Client: The target is the DUF234 domain-containing protein from Enterococcus cecorum.

Target sequence: MGSIFEKICTEYLWERLLQNDLSFSFLDLASWWGKNPQTKKQEGIDIMGTFGHTSVFGECKWKNELVDTPVLDQLIHRSQMFPYVDNHYFLFSKTGFTLACQERAEQLDNVELVTLLIFLRICLKFNFAKSCLLC

Starting minibinder: QIFPDDDDVFYFGLDNDYADYYIVFIYQGGEVREYRIPREGRRPRPIELSEEERMARLRRRLYELFFLA

Predicted complex (target, then binder):
């Protein structure tokens, strides 16, 4: 389940890049896992992409619960083990985000919160009537 | 030994059939070094596809998510 959703979230970011809808670029997107040298624990990042001094980090949650601020804060914390200085963060949720998470993301200028519904509206507005998934 | 000790971190791409490299990060003495390791890419990158082809791939993944996963 999560791996398919992660692929969809990855495709979303690619589409944003190819439509010139992002203020940054990346060469590829991949997942990362390894030992965090600060925490000494095995950790993971669902989506990571880089270009020069710029990076994007993504976390994908396929759950019926709203995503809350600890998920955002953990993603930001994990990104700090890498040497990039222009970092961009995306959280992807099946159902949405708590008000607290939304407010925290709005206080930052490099965080975007994406729900599956918003994703469908943005990615498929091109010609939704031709989508076999809903038609 | 090819795996890191306590100060090292590995980068592994799990969904990167398009990429012709993966990246290894090595932490030592508070410094990070980035290495790109060549590998064979297996699928066209999204930038190599037309918009119609990208949308077809997305529709297939949405079908899998809701009906097969």

Consultant: Every structure and binding outcome here is computed, and none is measured.

Client: The first round combines p.Phe12Pro, p.Arg57Lys and p.Leu65Lys. Binder Phe12 rests on target Trp33, Arg57 salt-bridges target Glu11, and Leu65 sits among target Ile4, Phe5, Ile8 and Trp62. What happens?

Consultant: Predicted affinity is far lower, and the binder cannot be placed reliably. Proline may disrupt the first strand, and Lys65 would bring charge into a hydrophobic patch, but their effects cannot be separated.

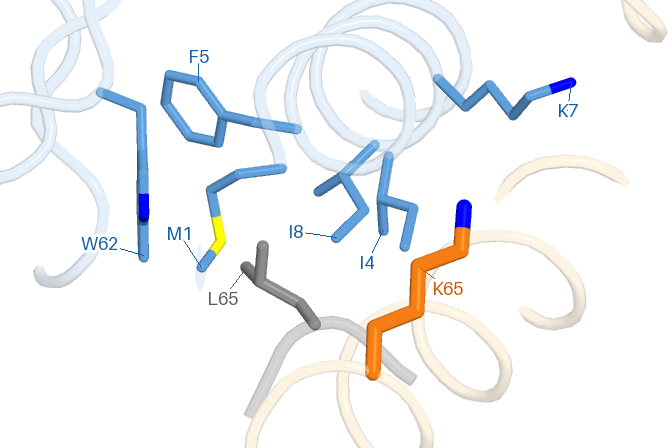
Binder p.Leu65Lys overlaid on the earlier pose near target Ile4, Phe5, Ile8 and Trp62, with the old side chain gray, the new orange and target residues blue. In every panel, a dashed line is a polar contact in that particular model; the description keeps to bonds found in a majority of the models.

Client: What about p.Asp7Gly, p.Phe10Leu and p.Tyr27His? Of these binder residues, only Tyr27 has a steady contact, with target Pro37.

Consultant: This is a much poorer predicted binder, with no dependable pose. Losing aromatic bulk from the strands could unsettle the fold, though contacts alone do not explain it.

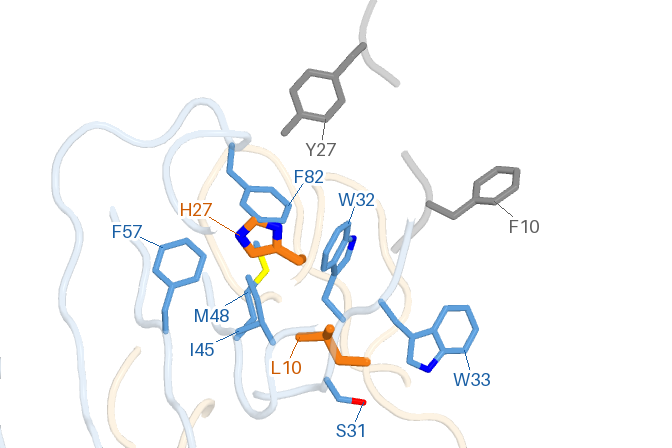
Binder p.Phe10Leu and p.Tyr27His overlaid on the earlier pose, with target Trp32, Trp33 and Phe82.

Client: Binder Pro46, in a loop, lies against target Trp14. How does p.Pro46Tyr fare?

Consultant: Predicted affinity is about the same, so the starting design stays. Tyrosine keeps the Trp14 contact, reaches target Glu11 and Glu15, and hydrogen-bonds to Glu15. Lost loop rigidity may offset those gains.

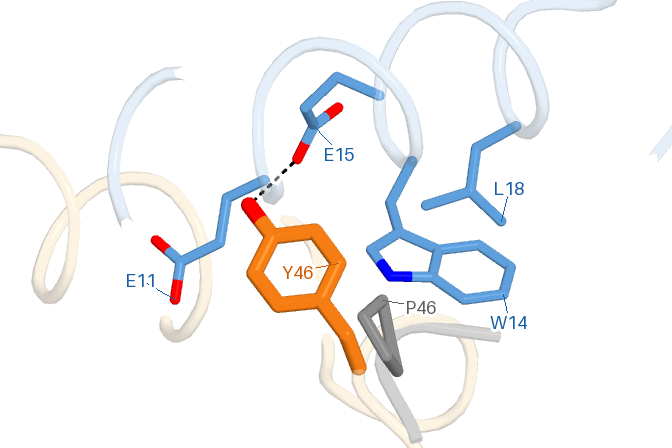
Binder p.Pro46Tyr beside target Glu11, Trp14 and Glu15.

Client: Next come p.Phe25Tyr, p.Arg54Tyr and p.Leu58Val. Binder Phe25 touches target Met48, Phe82 and Tyr84. Arg54 meets target Leu18 and salt-bridges Glu15, while Leu58 contacts target Cys123.

Consultant: Together they are predicted to diminish binding sharply, leaving the placement uncertain. Tyrosine cannot replace a salt bridge, and valine is shorter and less suited to a helix than leucine; either could contribute.

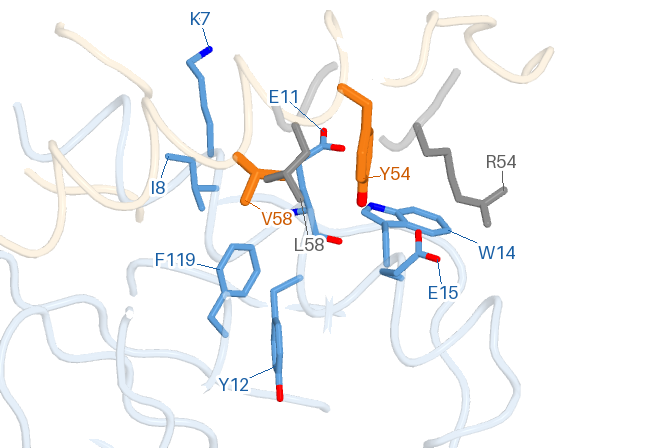
Binder p.Arg54Tyr and p.Leu58Val overlaid on the earlier pose, with target Ile8, Glu11, Trp14 and Glu15.

Client: And p.Asp6Gln with p.Arg59Met? Binder Asp6 forms a salt bridge with target Lys35, and Arg59 only grazes target Asn127 and Ser131.

Consultant: The pair is computed to be unfavorable, and no trustworthy pose emerges. Giving up the charge that pairs with Lys35 is one possible cause.

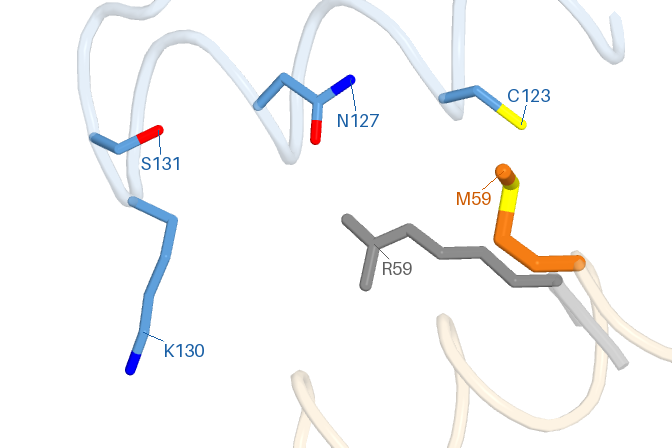
Binder p.Arg59Met near target Cys123, Asn127 and Ser131.

Client: How about p.Tyr27Trp and p.Pro46Val, where the binder touches target Pro37 and Trp14, respectively?

Consultant: The variant is inferior by the score, and its position on the target is unclear. Since tyrosine is tolerated at 46, I suspect the larger ring at 27, though valine could also suit the loop poorly.

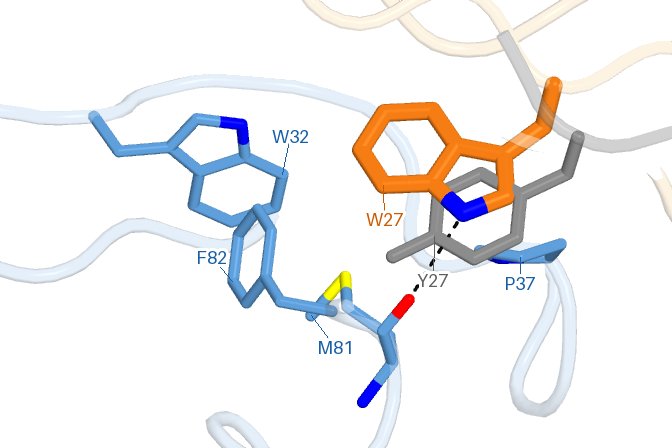
Binder p.Tyr27Trp near target Trp32, Pro37 and Phe82.

Client: Take p.Phe12Leu and p.Arg57Met. These replace the binder's ring on target Trp33 and its salt bridge to target Glu11.

Consultant: Predicted affinity drops steeply, with no reliable arrangement of the complex. As in the first round, both positions change together, so the aromatic ring, the arginine or both may matter.

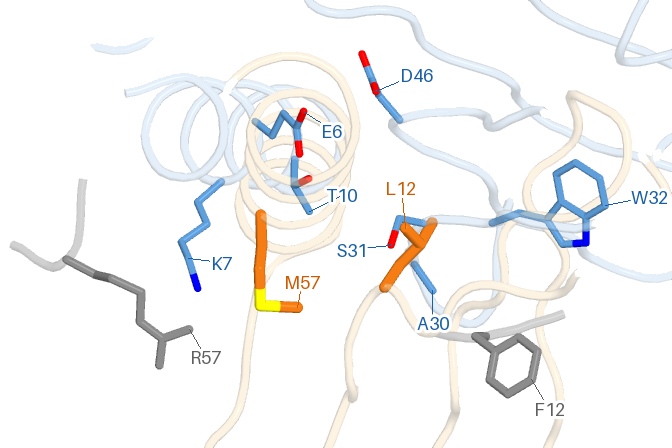
Binder p.Phe12Leu and p.Arg57Met overlaid on the earlier pose, with target Lys7, Thr10 and Trp32.

Client: What of p.Tyr18Arg, p.Val32Ile and p.Leu65Glu? Binder Tyr18 brushes target Glu11, Trp14 and Asp28, Val32 touches target Pro83, and Leu65 occupies the patch around target Phe5.

Consultant: The set is computed to be highly unfavorable, and the pose is unresolved. Both charges tried at 65 now appear in much poorer predicted binders, suggesting that the patch resists charge, although neither mutation comes alone.

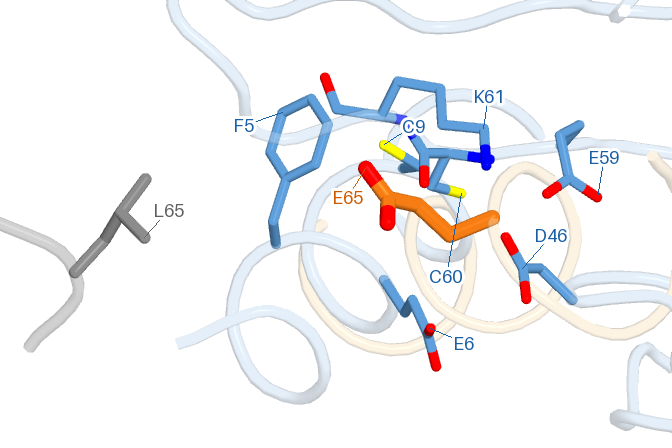
Binder p.Leu65Glu overlaid on the earlier pose near target Phe5, Glu6 and Lys61.

Client: Suppose p.Val32Lys alone replaces the binder valine that touches target Pro83.

Consultant: Predicted binding is essentially unchanged, and the starting design remains the best design so far. Lys32 finds no steady partner, and the pose shifts. Binder Phe25 leaves target Met48 and Phe82, while binder Phe10 gains target Lys35 and Pro37. These exchanges may roughly cancel.

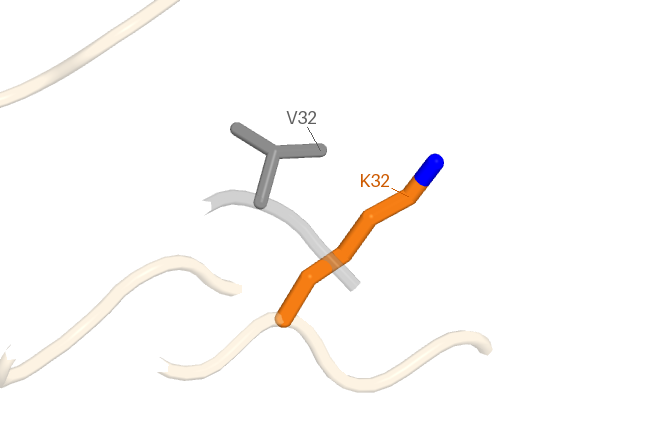
Binder p.Val32Lys, with the old binder overlaid on the new pose and no target residue close enough to draw.

Client: Then p.Asp6Ala, p.Phe10Asp and p.Glu64Phe? In the best design so far, Asp6 pairs with target Lys35, Phe10 has no steady contact, and Glu64 skims target Ile4.

Consultant: They are predicted to diminish binding, and the docking is uncertain. The Asp6 charge is again removed, and aspartate is a poor strand former at 10, but neither is singled out.

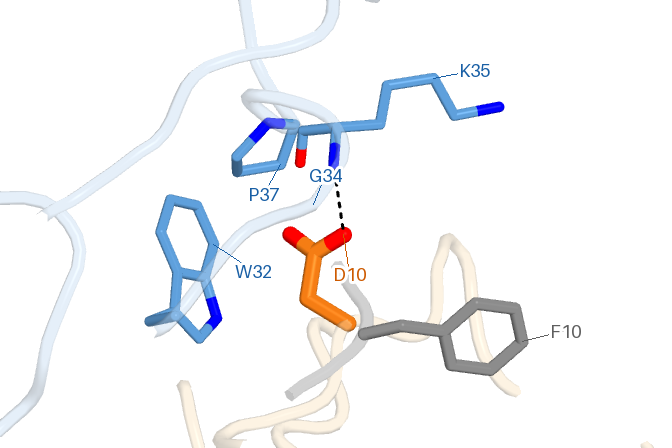
Binder p.Phe10Asp near target Trp32, Lys35 and Pro37.

Client: Consider p.Asp15Lys, p.Ile47Ser and p.Arg61Leu. Binder Asp15 brushes target Ala30 and Ser31, and Ile47 rests on target Leu18. Arg61 lies against target Lys7, Ile8 and Glu11, salt-bridging the glutamate.

Consultant: Predicted affinity is higher, and all three mutations enter the best design so far. Lys15 makes a backbone hydrogen bond with target Ser31, while Ser47 only grazes target Trp14 and Leu18. Leu61 keeps the arginine's packing partners and loses the salt bridge, but no longer holds a positive charge beside target Lys7. That relief and the strand pairing may help, though no mutation is isolated. The pose also shifts, bringing binder Phe10 onto target Lys35 and Pro37 and taking Phe25 off target Met48 and Phe82.

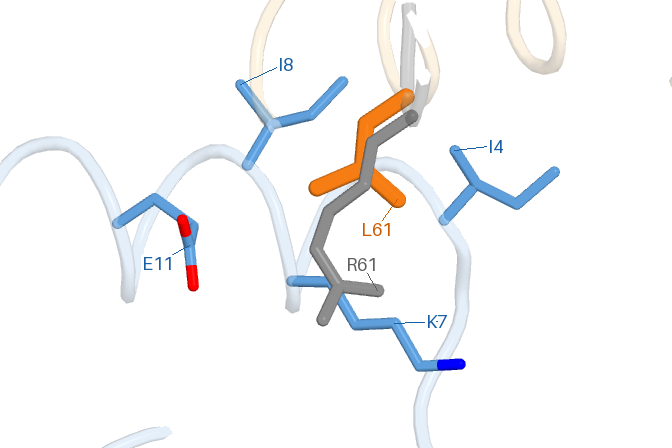
Binder p.Arg61Leu among target Ile4, Lys7, Ile8 and Glu11.

Client: In that pose, binder Phe12 lies against target Trp32. What does p.Phe12Trp do?

Consultant: It is predicted to boost binding and is carried forward. The partner is still Trp32, so the broader ring probably covers it better. That fits the earlier losses with proline and leucine here, although those came with other mutations.

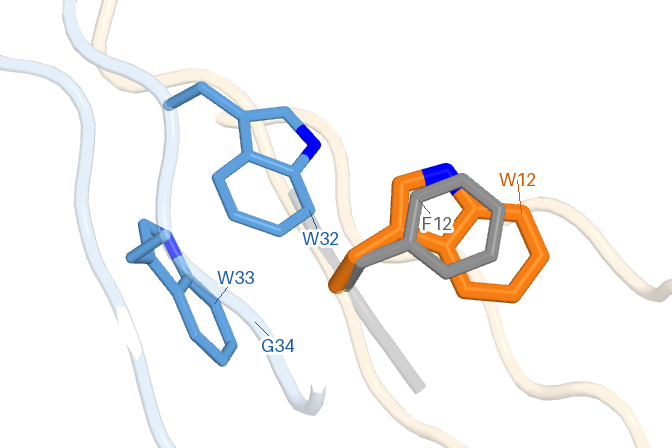
Binder p.Phe12Trp beside target Trp32, Trp33 and Gly34.

Client: Now p.Val9Thr and p.Phe66Leu. Binder Val9 is in slight contact with target Lys35, and Phe66 sits on target Leu116 and Leu120.

Consultant: The result is superior by the score and becomes the best design so far. Thr9 still only skims Lys35, and Leu66 lightly touches target Trp62, Leu116 and Leu120. Binder Leu62 gains target Phe119, so a smaller residue at 66 may let the helix settle, though the threonine could also contribute.

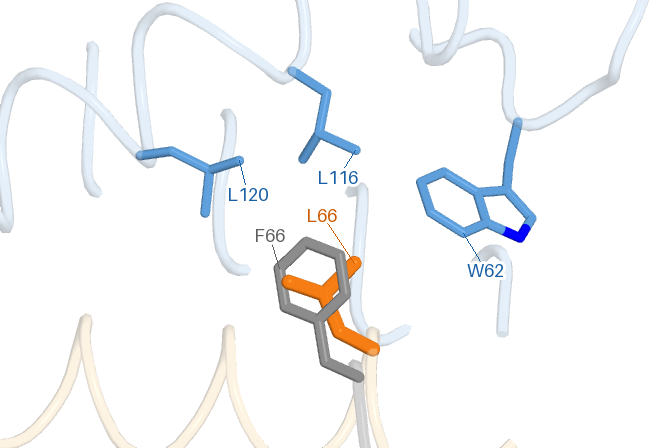
Binder p.Phe66Leu near target Trp62, Leu116 and Leu120.

Client: How do p.Phe10Thr and p.Met55Arg compare? Binder Phe10 covers target Lys35 and Pro37, and Met55 contacts target Glu15 and Phe126.

Consultant: They give a poorer predicted binder. Thr10 hardly reaches Lys35, and Arg55 has no steady contact, despite the nearby glutamate. Binder Arg43 also approaches the like charge of target Lys7. Lost nonpolar packing at either mutated position is a likely cause.

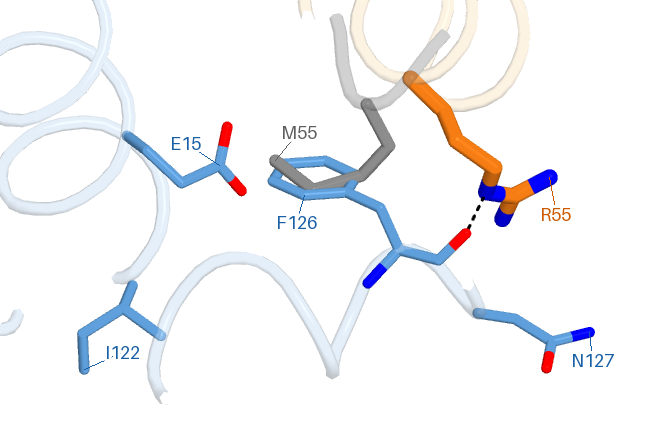
Binder p.Met55Arg near target Glu15, Ile122 and Phe126.

Client: What about p.Leu14Ile, p.Asn16Ser and p.Leu65Ala? Binder Leu14 sits on target Ala30 and Trp32. Asn16 touches Ala30 and hydrogen-bonds to target Asp28. Leu65 contacts target Met1, Ile4, Phe5, Ile8 and Trp62.

Consultant: Predicted affinity holds about level, and the mutations are not kept. Ile14 makes only light contacts, Ser16 preserves the bond to Asp28, and Ala65 retains just Trp62. New packing of binder Lys15 and Tyr22 on target Trp33 may compensate. Position 65 apparently tolerates a small nonpolar residue, at least in this combination.

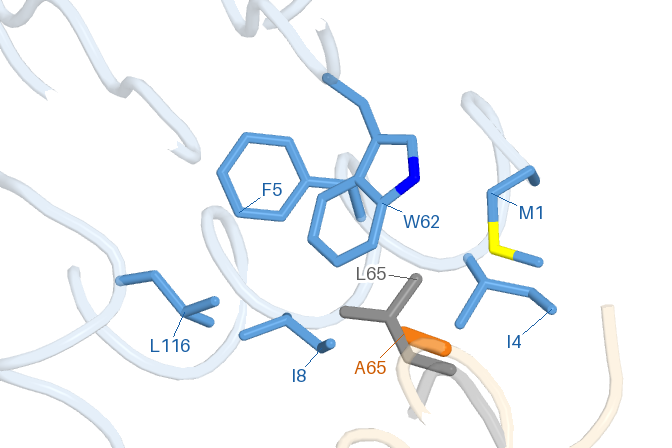
Binder p.Leu65Ala facing target Ile4, Phe5, Ile8 and Trp62.

Client: And p.Leu14Ile by itself, replacing the binder leucine on target Ala30 and Trp32?

Consultant: Alone, it is computed to be unfavorable. Isoleucine merely brushes target Ala30, Ser31 and Trp33, and loses Trp32. Branching nearer the backbone probably fits less well here, which suggests that the accompanying mutations offset a cost in the previous round.

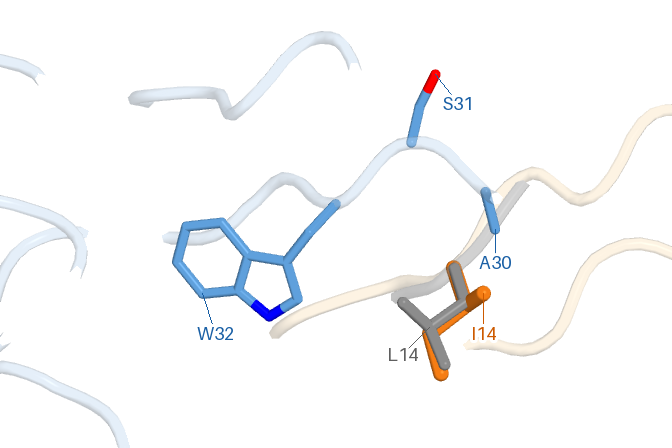
Binder p.Leu14Ile beside target Ala30, Ser31 and Trp32.

Client: What does p.Asn16His do, given that binder Asn16 bonds to target Asp28 and touches Ala30?

Consultant: Predicted affinity is much lower. Histidine keeps Ala30 but loses the hydrogen bond, and binder Arg45 stops packing against Asp28. Serine preserved that bond in a variant that held level, so this spot seems to need a compact hydrogen-bond donor.

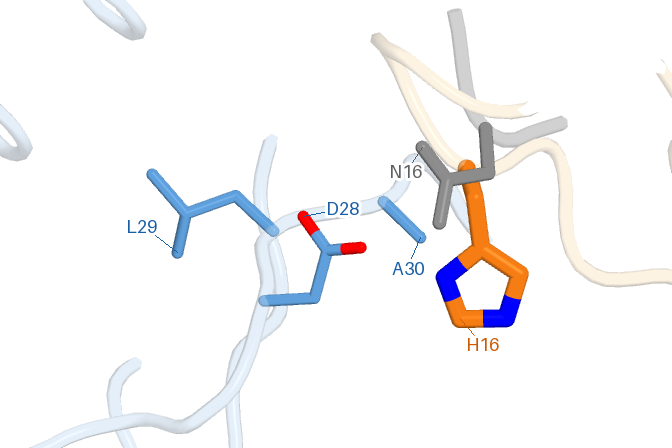
Binder p.Asn16His near target Asp28, Leu29 and Ala30.

Client: Which design is best overall?

Consultant: The one carrying p.Val9Thr, p.Phe12Trp, p.Asp15Lys, p.Ile47Ser, p.Arg61Leu and p.Phe66Leu. It is a far better predicted binder than the start, and its interface is modelled with confidence.

Its sequence is: QIFPDDDDTFYWGLKNDYADYYIVFIYQGGEVREYRIPREGRRPRPSELSEEERMARLRRLLYELLFLA

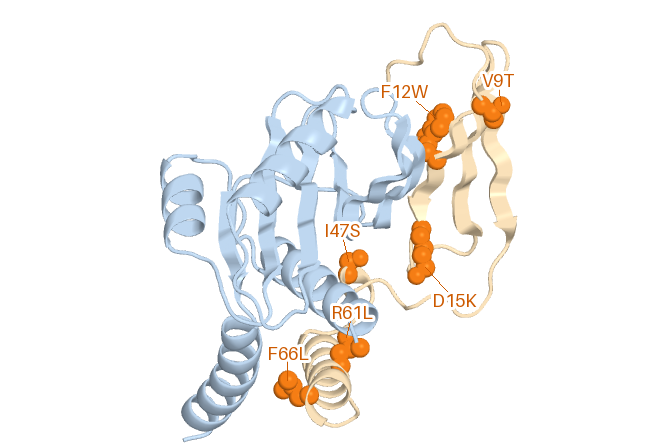
The whole final complex, with the target pale blue, the binder pale orange and side chains that differ from the start as orange spheres.

Client: So what does this target want from a binder?

Consultant: The predictions favor a strand and a helix working together. Binder residues 11, 13 and 15 pair through their backbones with target Lys35, Trp33 and Ser31. Along that strand, the preferred side chains are tryptophan at 12 and leucine at 14, both against target Trp32, followed by a small donor at 16 for target Asp28. Phenylalanine at 10 covers target Lys35 and Pro37.

On the binder helix, leucines at 58, 61, 62 and 65 cover the nonpolar surface around target Ile8, Phe119 and Cys123, and Met55 meets target Phe126. Binder arginines 43 and 57 pair with target Glu11, 54 with Glu15, and 45 with Asp28, while binder Asp6 pairs with target Lys40. Support for these comes from modelled contacts and grouped mutations.

The clearest things to avoid are isoleucine at 14 and histidine at 16. More tentatively, the predictions disfavor charge at 65, positive charge at 61 beside target Lys7, loss of the aromatic rings at 10 and 12, and removal of the salt bridges at 6, 54 and 57.